User: What chemical problem does this site pose for an antibody?

Model: The target, a ricin-type beta-trefoil lectin protein from Actinoplanes, presents strands that mix positive, negative and nonpolar side chains, beside a largely hydrophobic helix face. A binder has to cover the greasy parts while giving the charged groups partners to replace water. The structures here, and every verdict on whether binding rises, falls or holds, are computed rather than measured.

User: These are the starting sequences, numbered sequentially along each chain.

Target: MIVQRHWWNGSSTARFRRDVYIRSDGFQWDVLVQIGGTAGRYRVQECPGRGSALIVADAWRGSNEDWQELEPQAAAG

Antibody Fv: VH: QVQLQQSGAELVKPGASVKLSCKASGYTFTRSSMNWVRQRPEQGLEWIGWIYPENGRTQYNEKFKGKATLTTDTSSSTAYMQLSRLTSEDSAVYFCAREYNGFAMGYWGQGTLVTVSA VL: DIVMTQSPATLSVTPGDRVSLSCRASQSVSSVLHWYQQKSHESPRLLIKYAKTLESGIPSRFSGSGSGSDFTLSINSVEPEDVGVYYCQNSFGLTDTFGAGTKLELK

In silico complex, binder last:
Amino acid sequence: MIVQRHWWNGSSTARFRRDVYIRSDGFQWDVLVQIGGTAGRYRVQECPGRGSALIVADAWRGSNEDWQELEPQAAAG
Amino acid sequence: QVQLQQSGAELVKPGASVKLSCKASGYTFTRSSMNWVRQRPEQGLEWIGWIYPENGRTQYNEKFKGKATLTTDTSSSTAYMQLSRLTSEDSAVYFCAREYNGFAMGYWGQGTLVTVSA
Amino acid sequence: DIVMTQSPATLSVTPGDRVSLSCRASQSVSSVLHWYQQKSHESPRLLIKYAKTLESGIPSRFSGSGSGSDFTLSINSVEPEDVGVYYCQNSFGLTDTFGAGTKLELK
């Protein structure tokens, strides 16, 4: 799975940092949500396609925080 | 069609352990987390934990740490929950449920009744 | 841990009534809140995901609203087959939490 989109909530404190990733291998899509920064625990949700993954990622981000999109790693971009 | 077939009812004595199974079909087993949920008689739903079969990662409700252990066998598309040191408080129906497309439990097994009796 | 509080505990209704069931979270869960129906002797059934998205095959008399910490499940004209217990559940963090449920029964 290759990261397609990546958002983070802008928290400078790792404990409260949340990241949301949309991932794909060209056939399958999922959303990975992570709490606690890059060393933090995460959860993965399989999605039927890109559109569903965008909906899931949007719902997880919500409107209550200053989410910022980051450029994905140069993983087959 | 997605199906979750759970193992049959268990009657066990206090202090014993039991291992419940949930055989999945109709989807790619390794790509979806499997949840386990307890329902004691005439009570609500209690989330026990989930396991992500692709890498075996688990997350537990703190209440069930040390009580429940979640594993999978990917070759048979089967999720397992071992319950240890059983007491009468563990008598309940136990469900497995697949989360898909939104972290929602859209697909449920039929439940396994566990009765702990002296 | 996020605590989900459902009210009322029991709701007695007449067919045709419009009813609303409340679910409140102890802290924001964004929109990652789901509703389930459980009829007697059955497994739970997913009704609504992400606060307001109706699951396929669920009657349109069911609807959901809310975000953050206050959520509502509405049935705009209750039918006799709607009897059962309704649970809200958040999955916003890495863990899941169910509310205690609202029992819907006929008068």
């Amino acid at each position: 799975m290759i990261v397609q989109r990546h958002w983070w909530n802008g928290s400078s404190t790792a404990r409260f940092r949340r990241d949301v990733y949309i991932r794909s291998d060209g056939f399958q899509w999922d959303v990975l949500v992570q709490i606690g920064g890059t060393a933090g625990r995460y959860r993965v949700q399989e999605c039927p396609g890109r559109g569903s993954a965008l909906i899931v990622a949007d719902a997880w981000r919500g409107s209550n925080e200053d989410w910022q999109e980051l450029e994905p790693q140069a993983a087959a971009g | 069609q997605v199906q979750l077939q759970q193992s049959g009812a268990e009657l066990v004595k206090p202090g014993a352990s039991v291992k419940l199974s949930c055989k999945a079909s109709g989807y790619t087993f390794t790509r979806s987390s499997m949840n386990w949920v307890r329902q004691r008689p005439e009570q609500g739903l209690e989330w026990i934990g989930w396991i992500y079969p692709e890498n075996g990662r688990t997350q537990y409700n703190e209440k069930f740490k040390g009580k429940a252990t979640l594993t999978t066998d990917t070759s048979s598309s089967t999720a397992y929950m071992q319950l240890s040191r059983l007491t009468s408080e563990d008598s309940a129906v136990y469900f497995c449920a697949r989360e898909y497309n939104g972290f929602a439990m859209g697909y449920w097994g039929q439940g396994t009744l566990v009765t702990v009796s002296a | 841990d996020i605590v989900m509080t459902q009210s009322p505990a029991t709701l007695s209704v007449t067919p045709g009534d419009r009813v609303s069931l409340s679910c409140r979270a102890s802290q924001s869960v964004s929109s990652v809140l789901h509703w389930y129906q459980q009829k007697s002797h059955e497994s739970p059934r997913l009704l609504i995901k992400y606060a307001k998205t109706l699951e396929s095959g669920i009657p349109s008399r069911f609807s959901g609203s809310g975000s953050g910490s206050d959520f509502t499940l509405s049935i705009n004209s209750v039918e006799p087959e709607d009897v059962g217990v309704y649970y809200c559940q958040n999955s916003f963090g890495l863990t899941d939490t169910f509310g205690a449920g609202t029992k819907l029964e006929l008068k």

What does methionine in place of VH Ser32 do?

Model: This CDR-H1 serine hydrogen-bonds to the target's Glu46. The edit brings a large predicted loss, and no reliable pose emerges. Methionine cannot donate that bond and probably needs more room. The starting design remains the parent sequence.

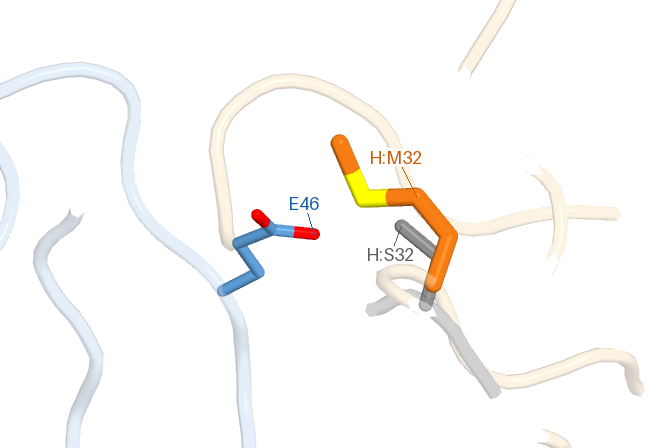
Methionine in place of VH Ser32 near target Glu46, with the old side chain gray, the new one orange and target residues blue. The close-ups each come from a single predicted structure, whose polar contacts are dashed; the description keeps to bonds found in a majority of the models.

User: And glutamine in place of VL Ser91?

Model: Ser91, in CDR-L3, only grazes the target's Arg43 and Trp60. The variant is far inferior by the score. Glutamine makes the same faint contacts, but VH Ser32 loses target Glu46, and VH Tyr100 loses Glu46 and Pro48. The longer side chain may disturb the fit indirectly.

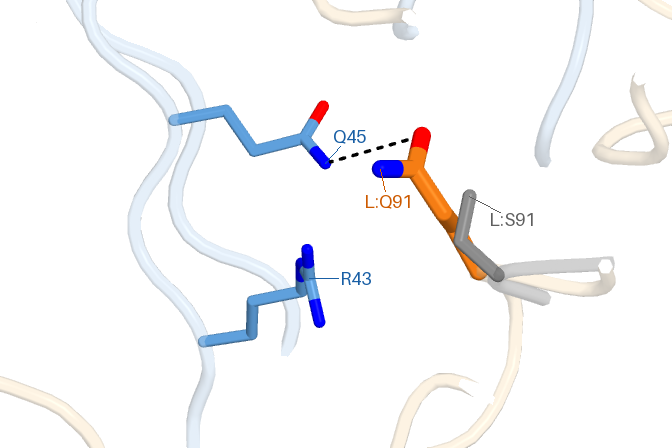
Glutamine in place of VL Ser91, with target Arg43 and Gln45.

User: What about tyrosine in place of VL Leu94?

Model: This CDR-L3 leucine lies against the target's Arg41, Tyr42 and Arg43. The edit is predicted to diminish binding sharply. Tyrosine gives up that packing and just brushes target Ile35, while VH Ser32 and Tyr100 lose target Glu46. Its ring probably fits the space poorly.

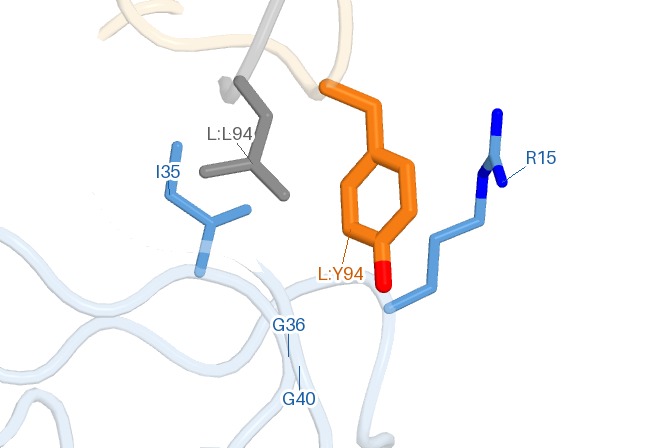
Tyrosine in place of VL Leu94 near target Arg15, Ile35 and Gly40, with the old binder overlaid on the new pose.

User: How does a round fare with leucine in place of VH Arg57 and aspartate in place of VH Phe103?

Model: Arg57, in CDR-H2, rests on the target's Tyr42. Phe103, in CDR-H3, spans target Val33, Arg43, Val44, Gln45, Val56 and Trp60. Together the edits give a large predicted loss. Leucine retains Tyr42, but aspartate finds no lasting contact. A charge facing that largely nonpolar patch is the likelier cause, though the edits are not separated.

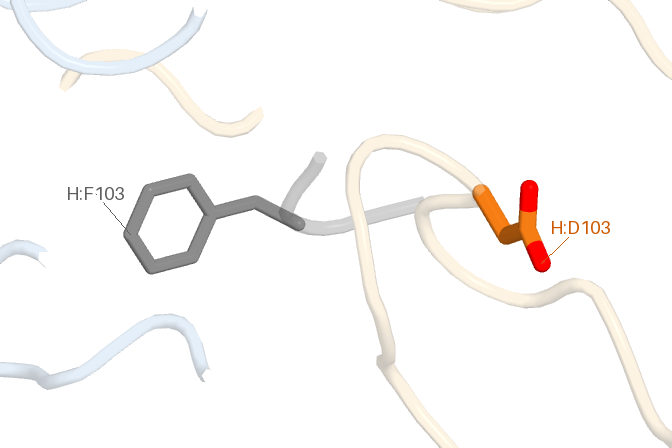
Aspartate in place of VH Phe103, with the old binder overlaid on the new pose and no target residue near enough to draw.

User: What happens with alanine in place of VL Tyr50?

Model: This CDR-L2 tyrosine contacts Val56 and Ala59 on the target's helix. The edit is predicted to boost binding and joins the parent sequence. Alanine hardly reaches Ala59, and VL Leu94 loses target Arg43, but VL Ser30 gains a hydrogen bond to the target's Trp60 backbone. Perhaps the ring holds the light chain slightly off the helix.

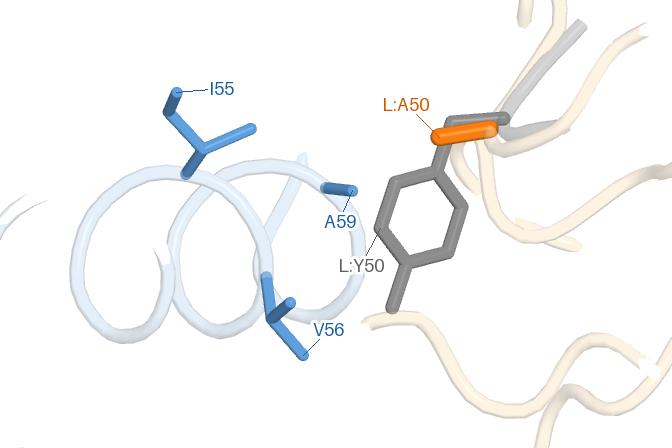
Alanine in place of VL Tyr50, with target Ile55, Val56 and Ala59.

User: And valine in place of VH Phe103, with arginine in place of VL Ser31?

Model: Phe103 bridges the target's strands and helix, while Ser31, in CDR-L1, touches target Ala59 and shares a backbone hydrogen bond with it. The pair is inferior by the score. Valine reaches only target Arg43 and Gln45. Arginine forms a salt bridge with target Asp58 but loses the backbone bond. The new charge pair apparently cannot repay what is lost.

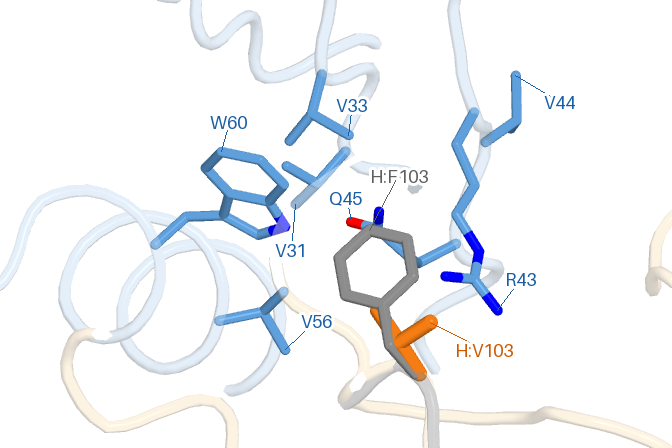
Valine in place of VH Phe103, with target residues including Val33, Arg43, Gln45, Val56 and Trp60.

User: What about leucine in place of VH Arg57, with glycine in place of VL Ala50?

Model: Arg57 lies on the target's Tyr42, close to the like-charged target Arg41, and Ala50 skims target Ala59. The result is a predicted gain, and both edits enter the parent sequence. Leucine keeps the Tyr42 contact, while glycine has no consistent contact. VH Arg31 loses its bonds to target Trp29 and Glu46. Relief of charge repulsion and extra room by the helix are both plausible, so neither edit takes sole credit.

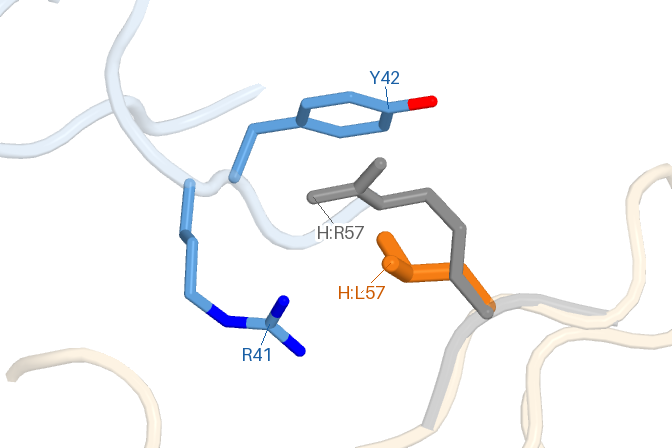
Leucine in place of VH Arg57, with target Arg41 and Tyr42.

User: What does valine in place of VL Ser31 do?

Model: The serine meets target Ala59 through packing and a backbone bond. Predicted binding is essentially unchanged, so the parent sequence keeps serine. Valine and its neighbor VL Val32 both touch Ala59, but the backbone bond disappears, as does that from VL Ser30 to target Trp60. Added packing may offset the lost bonds.

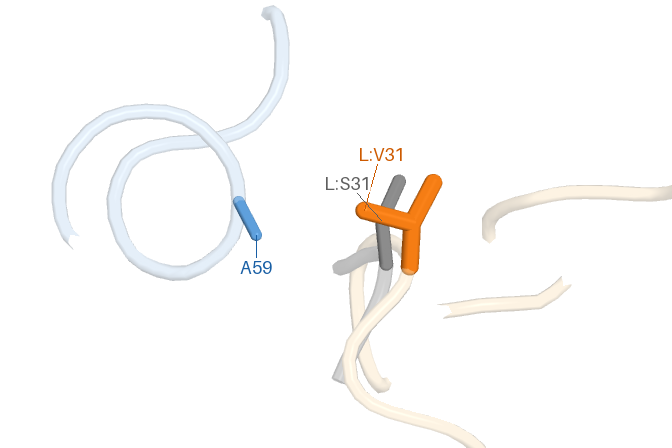
Valine in place of VL Ser31, with target Ala59.

User: And tryptophan in place of VH Tyr52?

Model: This CDR-H2 tyrosine sits against the target's Val44. The edit is predicted to diminish binding greatly, and the complex cannot be modelled with confidence. The larger indole may not fit, though no contacts are available to confirm that.

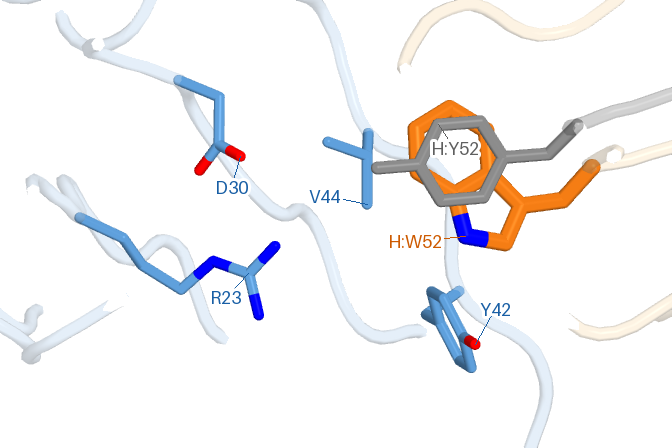
Tryptophan in place of VH Tyr52, with target Arg23, Asp30, Tyr42 and Val44.

User: How about leucine in place of VH Ser32, with valine in place of VH Leu57?

Model: Ser32 bonds to target Glu46, and Leu57 covers target Tyr42. The variant is far inferior by the score and has no dependable pose. Like methionine, leucine at position 32 offers a carboxylate bulk but no donor. That is a likely cause, although valine may contribute.

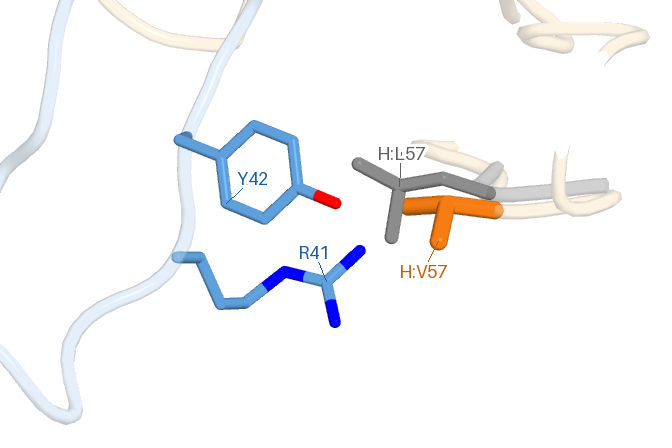
Valine in place of VH Leu57 near target Arg41 and Tyr42, with the variant overlaid on the earlier design's pose.

User: What comes of tyrosine in place of VH Phe103 and isoleucine in place of VL Leu94?

Model: Phe103 covers the patch between target Val33 and Trp60, and Leu94 now touches target Ile35, Arg41 and Tyr42. The predicted loss is large. Tyrosine keeps the ring's contacts and adds a backbone hydrogen bond to target Gln45, while isoleucine loses Ile35 and VH Glu99 loses Gln45. These modest shifts do not readily explain the drop; a buried hydroxyl or altered branching could be responsible.

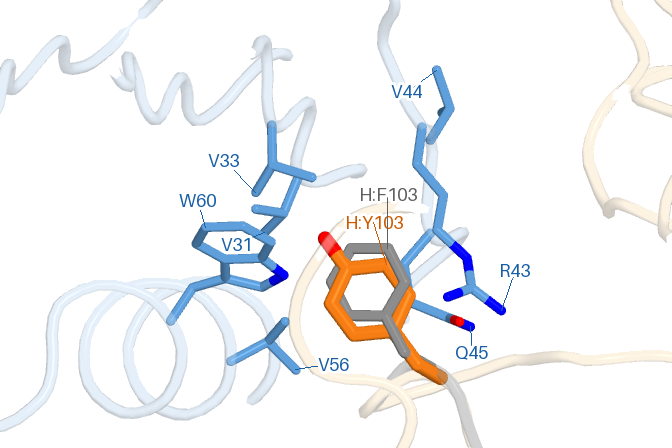
Tyrosine in place of VH Phe103, with target residues including Val33, Arg43, Gln45, Val56 and Trp60.

User: And glycine in place of VH Phe103?

Model: The ring contacts target Val33, Arg43, Gln45, Val56 and Trp60. Removing it is predicted to diminish binding severely, leaving the pose uncertain. Glycine probably leaves a cavity and loosens the loop. As a lone edit, it supports a role for phenylalanine as an anchor.

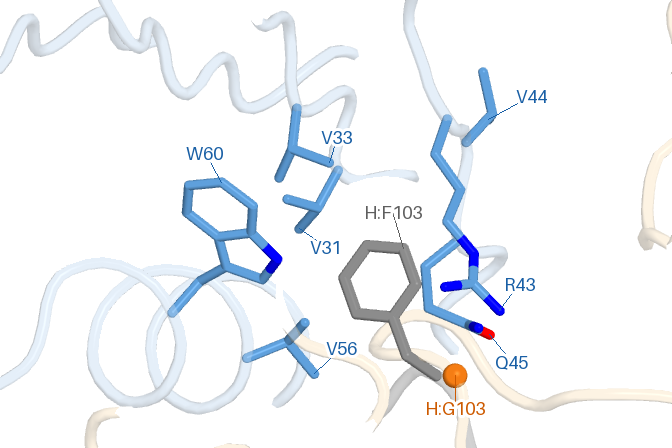
Glycine in place of VH Phe103 near target Val33, Arg43, Gln45, Val56 and Trp60, with the variant overlaid on the earlier design's pose.

User: What about glycine in place of VL Ser30, with threonine in place of VL Ser91?

Model: Ser30, in CDR-L1, hydrogen-bonds to the target backbone at Ala59, Trp60 and Gly62. Ser91 now makes a backbone hydrogen bond to target Arg43. A large predicted loss follows, with no trustworthy pose. Glycine lacks the hydroxyl that engages the helix end, and threonine may crowd CDR-L3; either could matter.

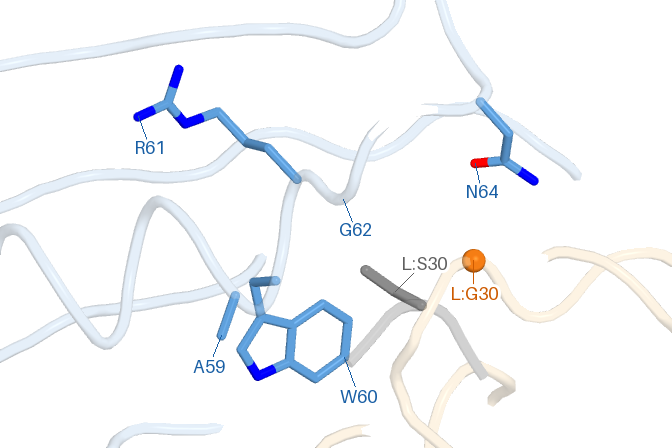
Glycine in place of VL Ser30, with target Ala59, Trp60, Arg61, Gly62 and Asn64.

User: How does isoleucine in place of VH Asn55 fare?

Model: This CDR-H2 asparagine hydrogen-bonds to the target's Tyr42. By the score the variant is far inferior, and its placement is unresolved. Isoleucine cannot make that side-chain bond, and its branching may strain the loop.

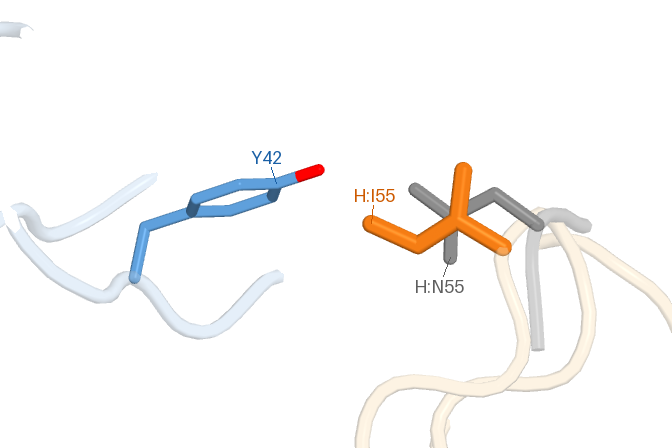
Isoleucine in place of VH Asn55, with target Tyr42.

User: And aspartate in place of both VH Glu99 and VH Asn101?

Model: Both lie in CDR-H3. Glu99 forms a salt bridge with target Arg43 and a hydrogen bond with Gln45. Asn101 makes backbone bonds to target Gln45 and Glu46 and rests on Pro48. The pair gives a predicted loss. Asp101 keeps those contacts and adds a bond to target Ser52. Asp99 keeps the salt bridge but loses Gln45, and VL Ser91 and Gly93 lose their backbone bonds to Arg43. The shorter acid may pull that arginine out of position, though the added charge at 101 could also cost.

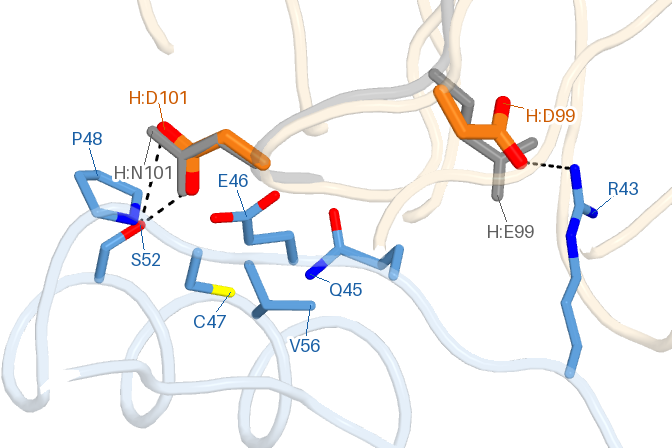
Aspartate in place of VH Glu99 and VH Asn101, with target residues including Arg43, Gln45, Glu46, Pro48 and Ser52.

User: What does serine in place of VL Leu94 do?

Model: The leucine nestles against target Ile35, Arg41 and Tyr42. This edit is predicted to diminish binding heavily, and no convincing pose remains. Serine is probably too small and polar. Taken with tyrosine and isoleucine, it suggests that both size and shape matter here.

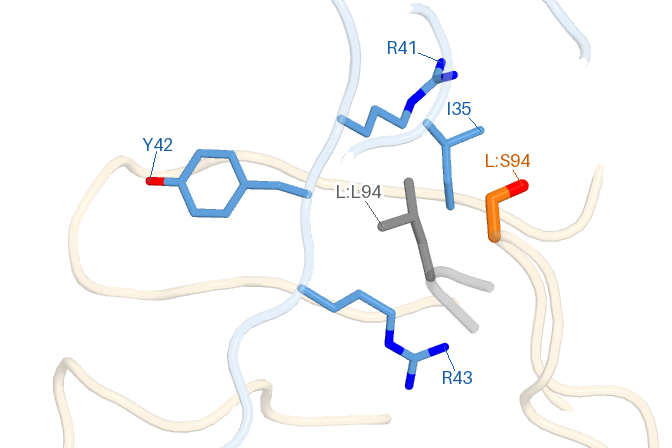
Serine in place of VL Leu94, with target Ile35, Arg41, Tyr42 and Arg43.

User: What about leucine in place of VH Glu99, with arginine in place of VL Ser91?

Model: Both original residues bond to target Arg43, and Glu99 also reaches Gln45. The outcome is a large predicted loss, without a settled pose. One edit removes a countercharge and the other brings a positive charge near Arg43, so both plausibly contribute.

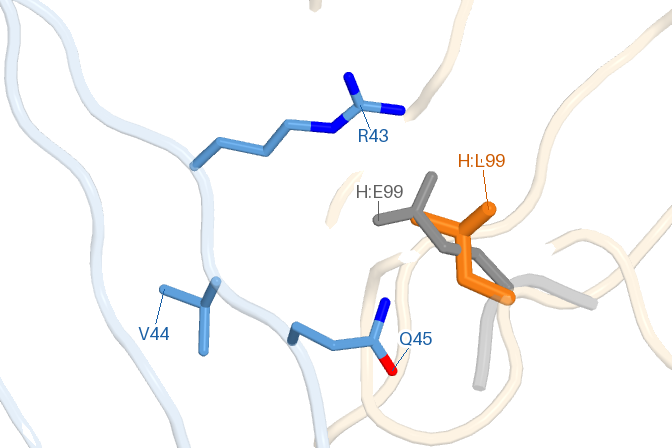
Leucine in place of VH Glu99 near target Arg43, Val44 and Gln45, with the variant overlaid on the earlier design's pose.

User: And isoleucine in place of VH Trp50, with serine in place of VL Asp96?

Model: Trp50, in CDR-H2, lies against target Arg43, and Asp96, in CDR-L3, forms a salt bridge with it. This variant is far inferior by the score. Isoleucine scarcely meets the arginine, and serine offers only a hydrogen bond. VH Tyr52 and Phe103 gain contacts, but VH Glu99, Tyr100 and Asn101 lose their bonds to target Gln45. Stripping both an aromatic face and a countercharge from Arg43 probably unsettles the interface.

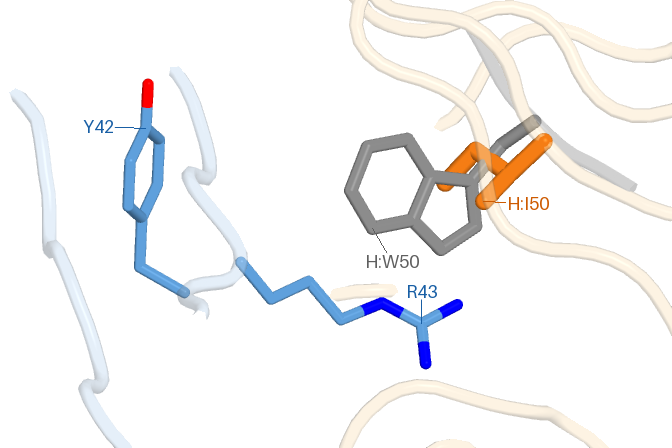
Isoleucine in place of VH Trp50, with target Tyr42 and Arg43.

User: Which design is best overall?

Model: The parent sequence carrying leucine in place of VH Arg57 and glycine in place of VL Tyr50. It is far superior to the start by the score, and its interface is predicted with confidence.

Final sequence: VH: QVQLQQSGAELVKPGASVKLSCKASGYTFTRSSMNWVRQRPEQGLEWIGWIYPENGLTQYNEKFKGKATLTTDTSSSTAYMQLSRLTSEDSAVYFCAREYNGFAMGYWGQGTLVTVSA VL: DIVMTQSPATLSVTPGDRVSLSCRASQSVSSVLHWYQQKSHESPRLLIKGAKTLESGIPSRFSGSGSGSDFTLSINSVEPEDVGVYYCQNSFGLTDTFGAGTKLELK

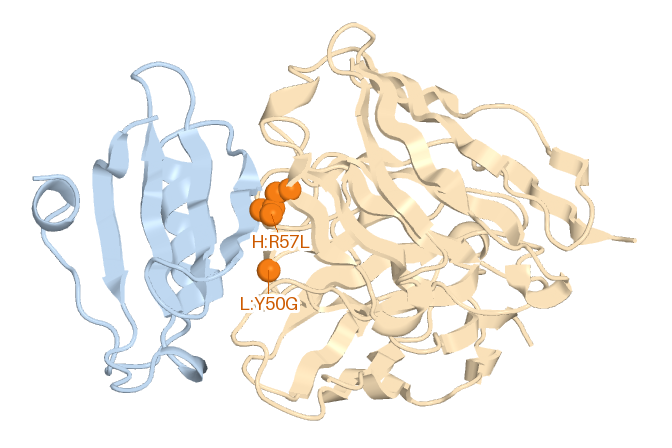
The whole final complex, with the target pale blue, the binder pale orange and side chains that differ from the start as orange spheres.

User: So what does this target want from a binder?

Model: The predictions favor surrounding target Arg43 with acids at VH Glu99 and VL Asp96, an aromatic face at VH Trp50, and backbone bonds from CDR-L3, although those side chains are edited only in pairs. They favor phenylalanine at VH 103 between the strands and helix, leucine at VL 94 against target Ile35 and Tyr42, and tyrosine at VH 52 on target Val44.

Small polar side chains suit the hydrogen-bonding positions: VH Ser32 for target Glu46, VH Asn55 for target Tyr42, and probably VL Ser30 for the helix end. VL 50 does best with little or no side chain, neutral leucine seems to suit VH 57 near target Arg41, and VL 31 accepts serine or valine.

The predictions disfavor extra bulk at VH 32, VH 52 or VL 91, shrinking the hydrophobic anchors, and weakening the negative charge around target Arg43.